# Shaping a minibinder for the BRWD1 bromodomain

Our target was the bromodomain of human Bromodomain and WD repeat-containing protein 1, or BRWD1. The site spanned loops and neighbouring helices, where exposed nonpolar side chains lay among many acidic ones.

Target sequence: YVESNWKKQCKELVNLIFQCEDSEPFRQPVDLVEYPDYRDIIDTPMDFGTVRETLDAGNYDSPLEFCKDIRLIFSNAKAYTPNKRSKIYSMTLRLSALFEEKMKKI

Starting minibinder, 66 residues: QVTPKELQDAYDEYARQYNYVKKNGGTPASMRRLMMLKAKYLRIYRTAYVQERAAQRKGLKHGNSQ

Co-folded model of the target and the binder:
Amino acid sequence: YVESNWKKQCKELVNLIFQCEDSEPFRQPVDLVEYPDYRDIIDTPMDFGTVRETLDAGNYDSPLEFCKDIRLIFSNAKAYTPNKRSKIYSMTLRLSALFEEKMKKI
Amino acid sequence: QVTPKELQDAYDEYARQYNYVKKNGGTPASMRRLMMLKAKYLRIYRTAYVQERAAQRKGLKHGNSQ
């Protein structure tokens, strides 16, 4: 069952991402009390914890939906952090490169 | 399931303690309470967010009639 195989592969990729230090800022929702302007800039929050729960609950219908949410994490980080020299921005770029390389094989 | 009221109450309680500690400085007790309220708020926020995302994705899929 090909669709079941992609779910296993996506779970393994998410587990790999959680082991990467670069994922630490993105493992849970951005704290809106600490960053009160976050929703002024970001329409659709996303984080790796939410992706993991959605995947475990069987609420992704395709690997494309999974990819769309992961890419949303990265685009949100870039949009909220306009300083491209920041640590958060560089972590986002490295993690995005890792993700895209691994995702090619799914 | 998490209701909108439960989410708002958790946000308000955490935000009040956050702002109190930020203005007045933390004690061991006030910092423990802040950490507890933060953990509670983030759990409730995440649950509500996942519920809403799941409902929207299901609704688009089920409500999309051709």

Every structure and binding outcome here came from computation rather than experiment.

At the outset, the binder's first helix gathered Y11, Y14, A15 and Y18 around target V33. Its second helix ran past target P29, P45 and T50, pairing K38, R46, R53, R57 and K61 with the target's acidic groups. Each round altered the best sequence so far, which we'll call the working design.

## 1. A15→V, V50→E and A54→N

Taken as a whole, the A15→V, V50→E and A54→N variant was predicted to bind far less tightly than the starting design. Binder A15 had rested against target V33, V50 had met target T50, and A54 had grazed target N59. The variant could not be placed reliably, so we had no new contacts to inspect. Crowding at position 15 or added negative charge near an acidic surface might have contributed. We kept the starting design.

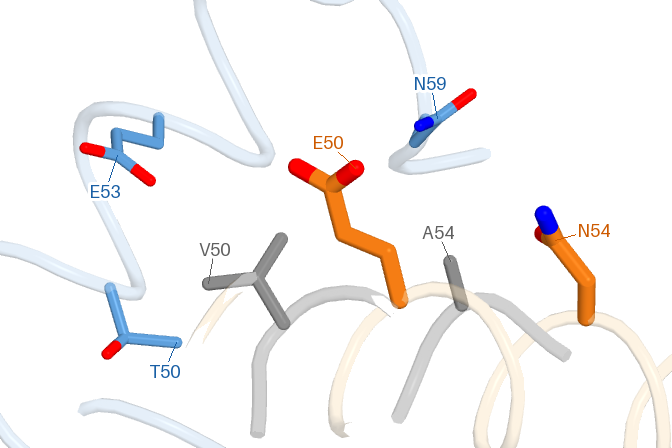
V50→E and A54→N, with old side chains in gray, new ones in orange, and target T50, E53 and N59 in blue. Throughout, dashed lines are the polar contacts of just the one model drawn; the discussion ignores those that don't recur across predictions.

## 2. Y11→K, Y41→F and L60→K

When Y11→K, Y41→F and L60→K were introduced, predicted binding improved. In the first helix, K11 leaned on target V33 as tyrosine had. In the second, F41 remained at the interface's margin, and position 60 stayed free of lasting contact. Extra positive charge may have suited this acidic site, but the contacts did not explain the gain: binder R57 even lost its salt bridge to target D69. All three substitutions went forward.

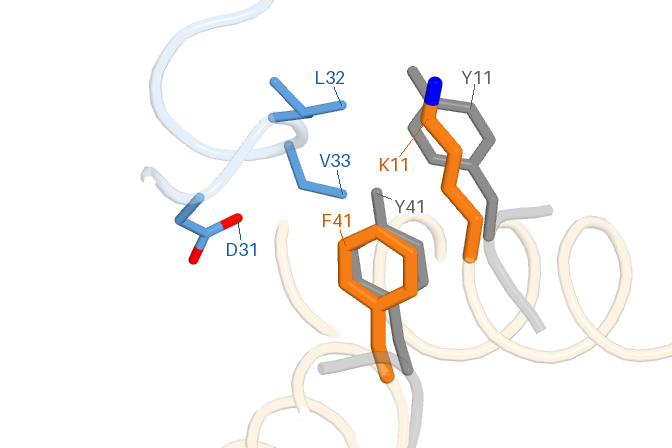
Y41→F and Y11→K, shown with target D31, L32 and V33.

## 3. Y14→H and E52→Q

Benchmarked against the working design, the Y14→H and E52→Q variant ranked higher for predicted binding. The smaller histidine preserved the hydrogen bond to target D31 and the packing against V33, though it no longer packed against D31. Binder position 52 had no persistent partner either way, but removing its negative charge might have eased repulsion. Elsewhere, binder Y49 gained contact with target M46, while binder K38 lost its salt bridge to D31. We kept both substitutions, unable to credit either separately.

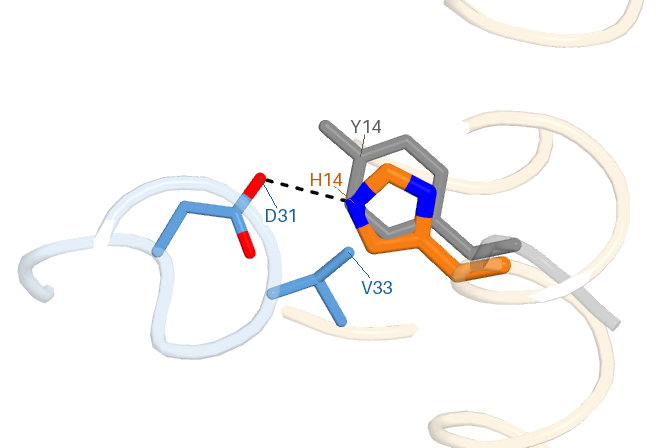
Y14→H beside target D31 and V33.

## 4. F41→N and Y45→W

Swapped into the working design, F41→N and Y45→W severely impaired modelled binding. On the second helix, F41 had skimmed the target's D31 to V33 loop, and Y45 had lain against target P29. No dependable arrangement emerged afterward. Tryptophan may have been too bulky there, or asparagine may have weakened the helix. Neither was retained.

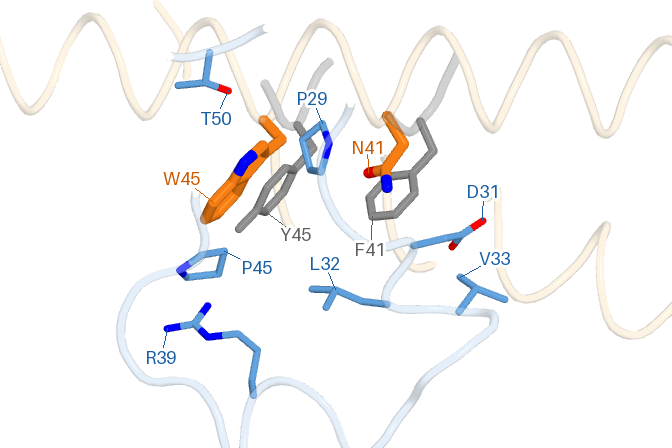
Y45→W and F41→N, with target residues including P29, D31, L32 and V33.

## 5. K38→R

Taken alone, K38→R gave a variant expected to bind about as tightly as the working design. This second-helix lysine had formed a salt bridge with target E34, and arginine paired with target D31 instead. Binder R46 also gained a hydrogen bond to the backbone of target R27. Exchanging one acidic partner for another seemed an even trade, and K38 stayed.

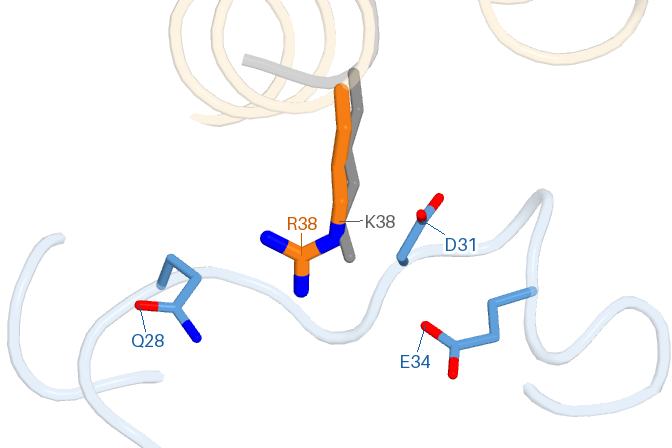
K38→R among target Q28, D31 and E34.

## 6. K11→L, K38→N and F41→Y

When K11→L, K38→N and F41→Y went in, predicted binding declined sharply. The binder shifted, with L11 touching target R39, and Y41 hydrogen-bonding to R39 while resting on target L32. Neutral N38 formed hydrogen bonds to target D31 and the L32 backbone, but gave up the salt bridge to E34.

Notice what else went: binder H14 and A15 left target V33, and H14 lost its bond to D31. The new contacts apparently could not make up for the old ones, and we set the variant aside.

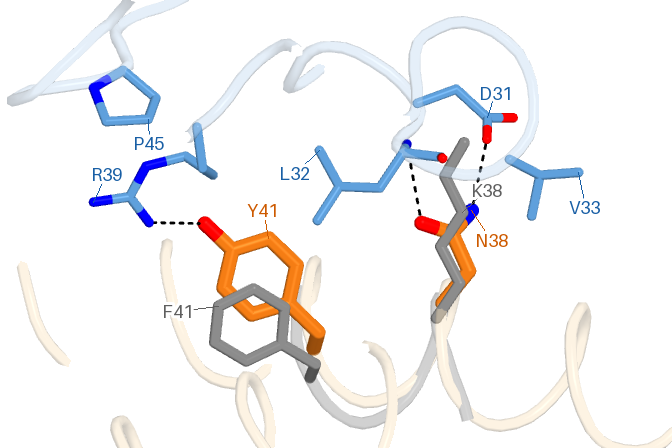
K38→N and F41→Y, with the old binder overlaid on the new pose and target D31, L32, V33, R39 and P45 drawn.

## 7. H14→I, A15→Y and R57→S

Compared with the working design, the H14→I, A15→Y and R57→S variant ranked far lower for computed binding. Binder H14 and A15 had flanked target V33, while R57, far along the second helix, had paired with target E65. The new geometry was uncertain, but isoleucine could not supply histidine's hydrogen bond to target D31, tyrosine needed more room than alanine, and serine lacked arginine's charge and reach. Any of these might have mattered. None went forward.

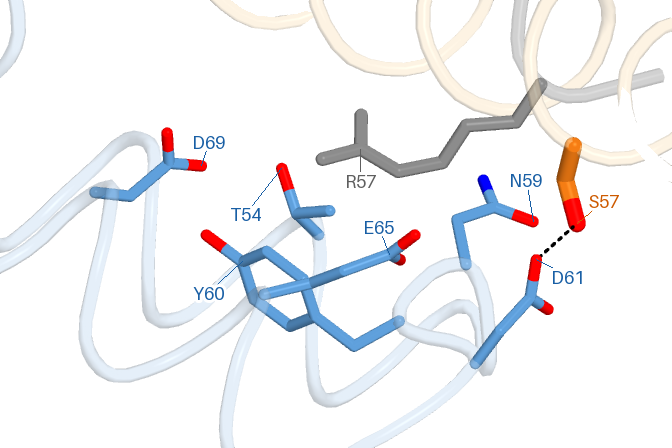
R57→S, with target residues including N59, D61, E65 and D69.

## 8. R46→Y, Y49→I and R53→W

Placed in the working design, R46→Y, Y49→I and R53→W greatly weakened predicted binding. Binder R46 and R53 had formed salt bridges with target E53 and D69, respectively, and binder Y49 had hydrogen-bonded to the backbone of target P45. No trustworthy complex resulted. Stripping two positive charges from the second helix was a plausible cause, and we discarded the set.

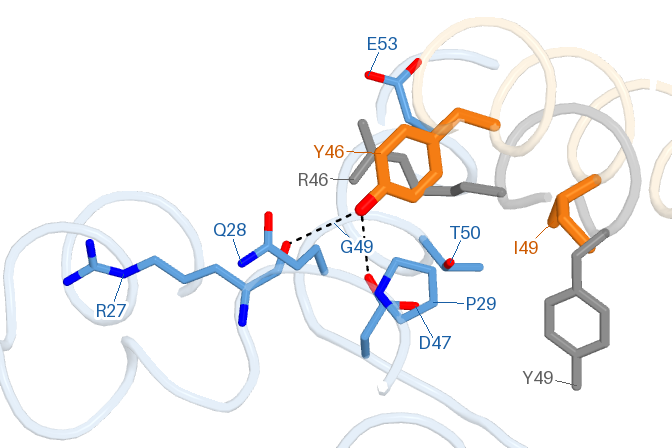
R46→Y and Y49→I, with target residues including P29, G49, T50 and E53.

## 9. K38→N, Y49→E and R53→M

Taken together, K38→N, Y49→E and R53→M were predicted to make binding far weaker. They removed the charges that had paired with target E34 and D69, and put an acid where a ring had covered target P45, M46 and T50. The binder's placement was unresolved, so a poorer charge match remained an inference. The working design stood.

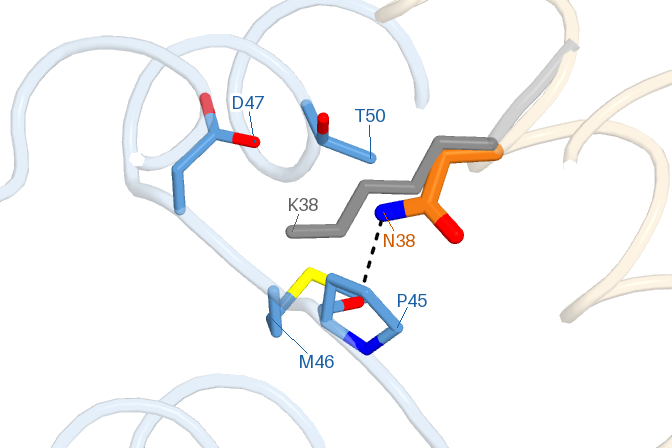
K38→N, with the old binder superimposed on the new pose and target P45, M46, D47 and T50 drawn.

## 10. H14→Y, Y18→F and K38→R

When H14→Y, Y18→F and K38→R were introduced, modelled binding held roughly steady. Binder Y14 kept the hydrogen bond to target D31, F18 retained contact with target V33 but not E34, and R38 again paired with D31. Elsewhere, binder R46 gained hydrogen bonds while L42, Y49 and R57 lost contacts. These conservative substitutions seemed to preserve the main chemistry, but we did not adopt them.

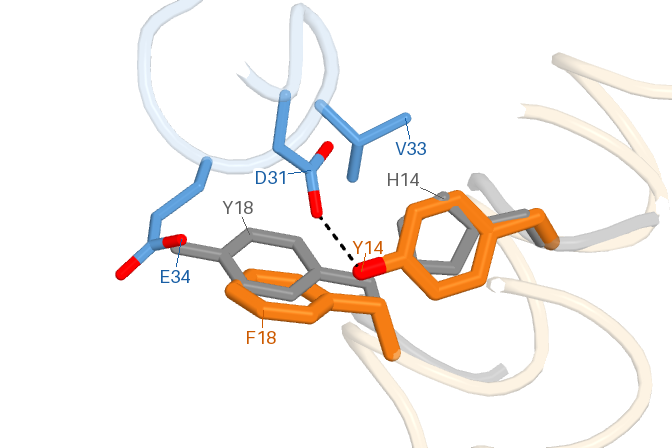
H14→Y and Y18→F alongside target D31, V33 and E34.

## 11. Q1→N

Set against the working design, the Q1→N variant ranked higher for predicted binding. Neither amide, at the binder's amino terminus, touched the target consistently, and binder Y49 lost its packing against target M46. The contacts offered no explanation for the gain. N1 was carried forward.

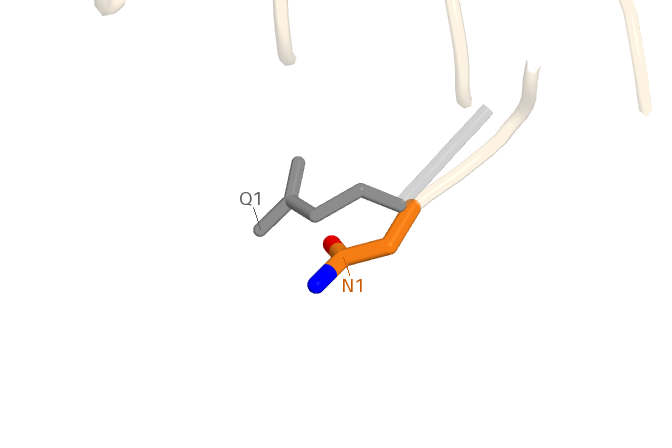
Q1→N, with no target residue near enough to draw.

## 12. R57→D

Swapped in by itself, R57→D drastically impaired predicted binding. The binder's arginine had bridged to target D61 and E65 and hydrogen-bonded to the backbone of target N59. With aspartate, no convincing bound structure appeared. Here we could blame a single substitution, most likely because it replaced attraction to two carboxylates with repulsion. R57 stayed.

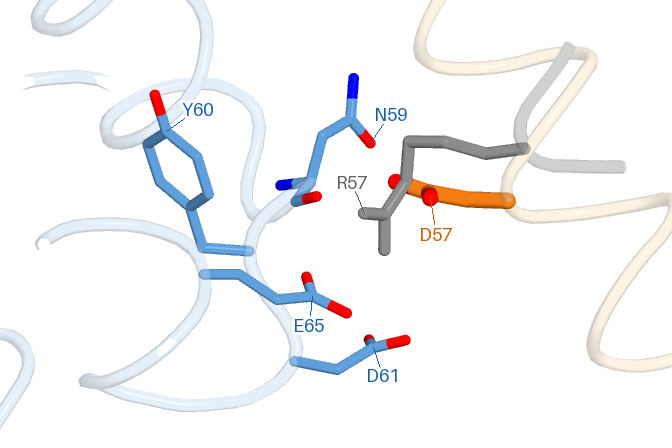
R57→D with target N59, Y60, D61 and E65.

## 13. T47→S and G63→S

Taken as a pair, T47→S and G63→S left expected binding about as tight as before. Binder position 47, in the second helix, only brushed target E53 with either side chain, and loop position 63 found no regular partner. Binder H14 picked up packing against target D31, but the substitutions themselves seemed too peripheral to matter. We kept neither.

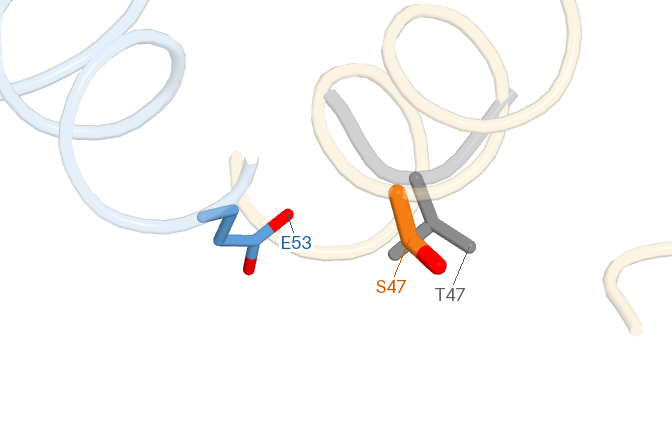
T47→S near target E53.

## 14. K11→M, V50→K and R53→L

When K11→M, V50→K and R53→L entered the working design, computed binding fell steeply. Binder K11 had touched target V33, V50 had sat against target T50 and E53, and R53 had paired with target D69. The new contacts could not be assigned reliably. Losing that salt bridge or forcing a long lysine into valine's place might have been responsible. All three were dropped.

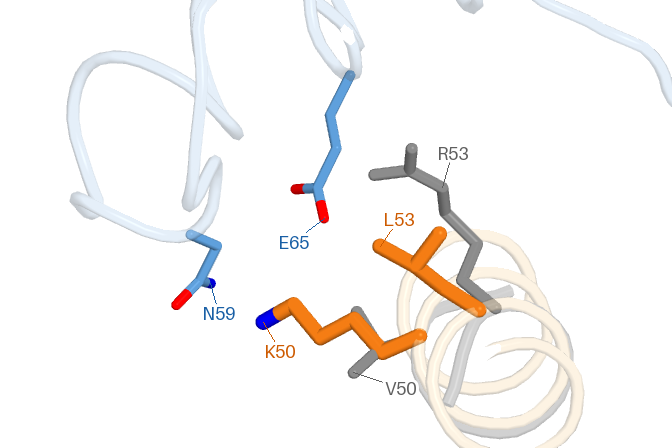
V50→K and R53→L, with the old binder overlaid on the new pose and target N59 and E65 drawn.

## 15. R32→A, Y45→L and Q56→A

Benchmarked against the working design, the R32→A, Y45→L and Q56→A variant ranked higher for predicted binding. Leucine covered target P29 and L32 as tyrosine had, suggesting that this nonpolar patch needed no aromatic ring. Binder positions 32 and 56 had no lasting target contact before or after, though alanine may have supported the second helix.

Nearby, binder Y49 gained target P29 while losing T50 and its hydrogen bond to P45. Binder R53 traded target M46 for T54 and a hydrogen bond to the N59 backbone. We kept all three substitutions, with their separate contributions unknown.

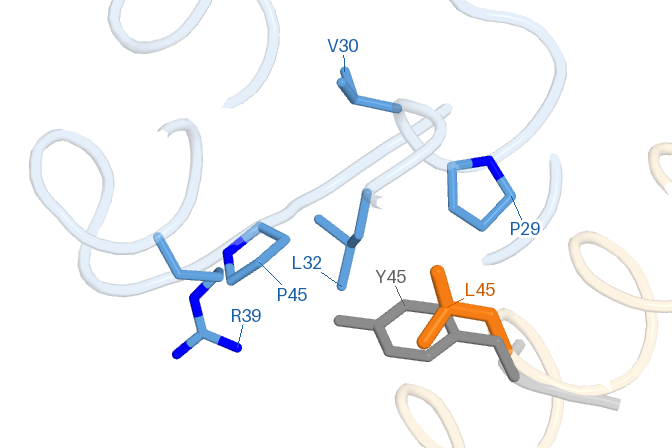
Y45→L with target P29, V30, L32, R39 and P45.

## The resulting design and its lessons

Round 15 gave the best design overall, with predicted binding far better than at the start. It carried Q1→N, Y11→K, Y14→H, R32→A, Y41→F, Y45→L, E52→Q, Q56→A and L60→K.

Final sequence: NVTPKELQDAKDEHARQYNYVKKNGGTPASMARLMMLKAKFLRILRTAYVQQRAAARKGKKHGNSQ

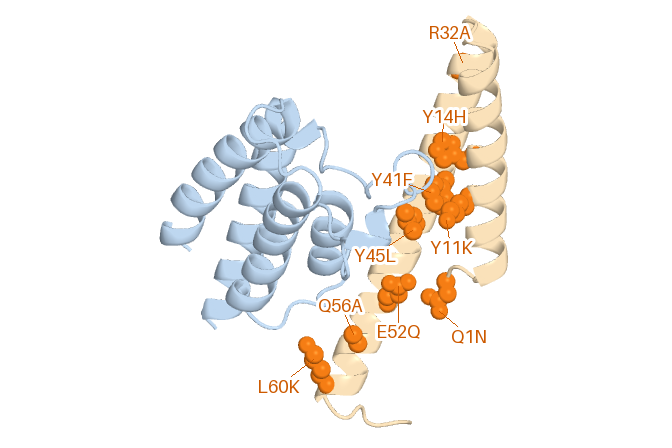
The whole final complex, with the target pale blue, the binder pale orange, and side chains that differ from the start as orange spheres.

So what did this target want? The predictions favored positive side chains along the binder's second helix: lysine or arginine at 38 near target D31 and E34, R46 opposite target E53, and R53, R57 and K61 facing the target's D61, E65 and D69 cluster. The clearest evidence for a required charge match came from position 57.

They also favored packing between those charges, with binder L42, L45 and Y49 around the target's P29 loop and compact V50 against target T50. On the first helix, they supported K11, a small residue at 15 and an aromatic at 18 around target V33, with histidine or tyrosine at 14 to hydrogen-bond to target D31.

Above all, the predictions argued against an acid at binder position 57. More tentatively, since these substitutions came in groups, they argued against neutralizing 38, 46 or 53, putting a charge at 50, or adding bulk at 15 or 45.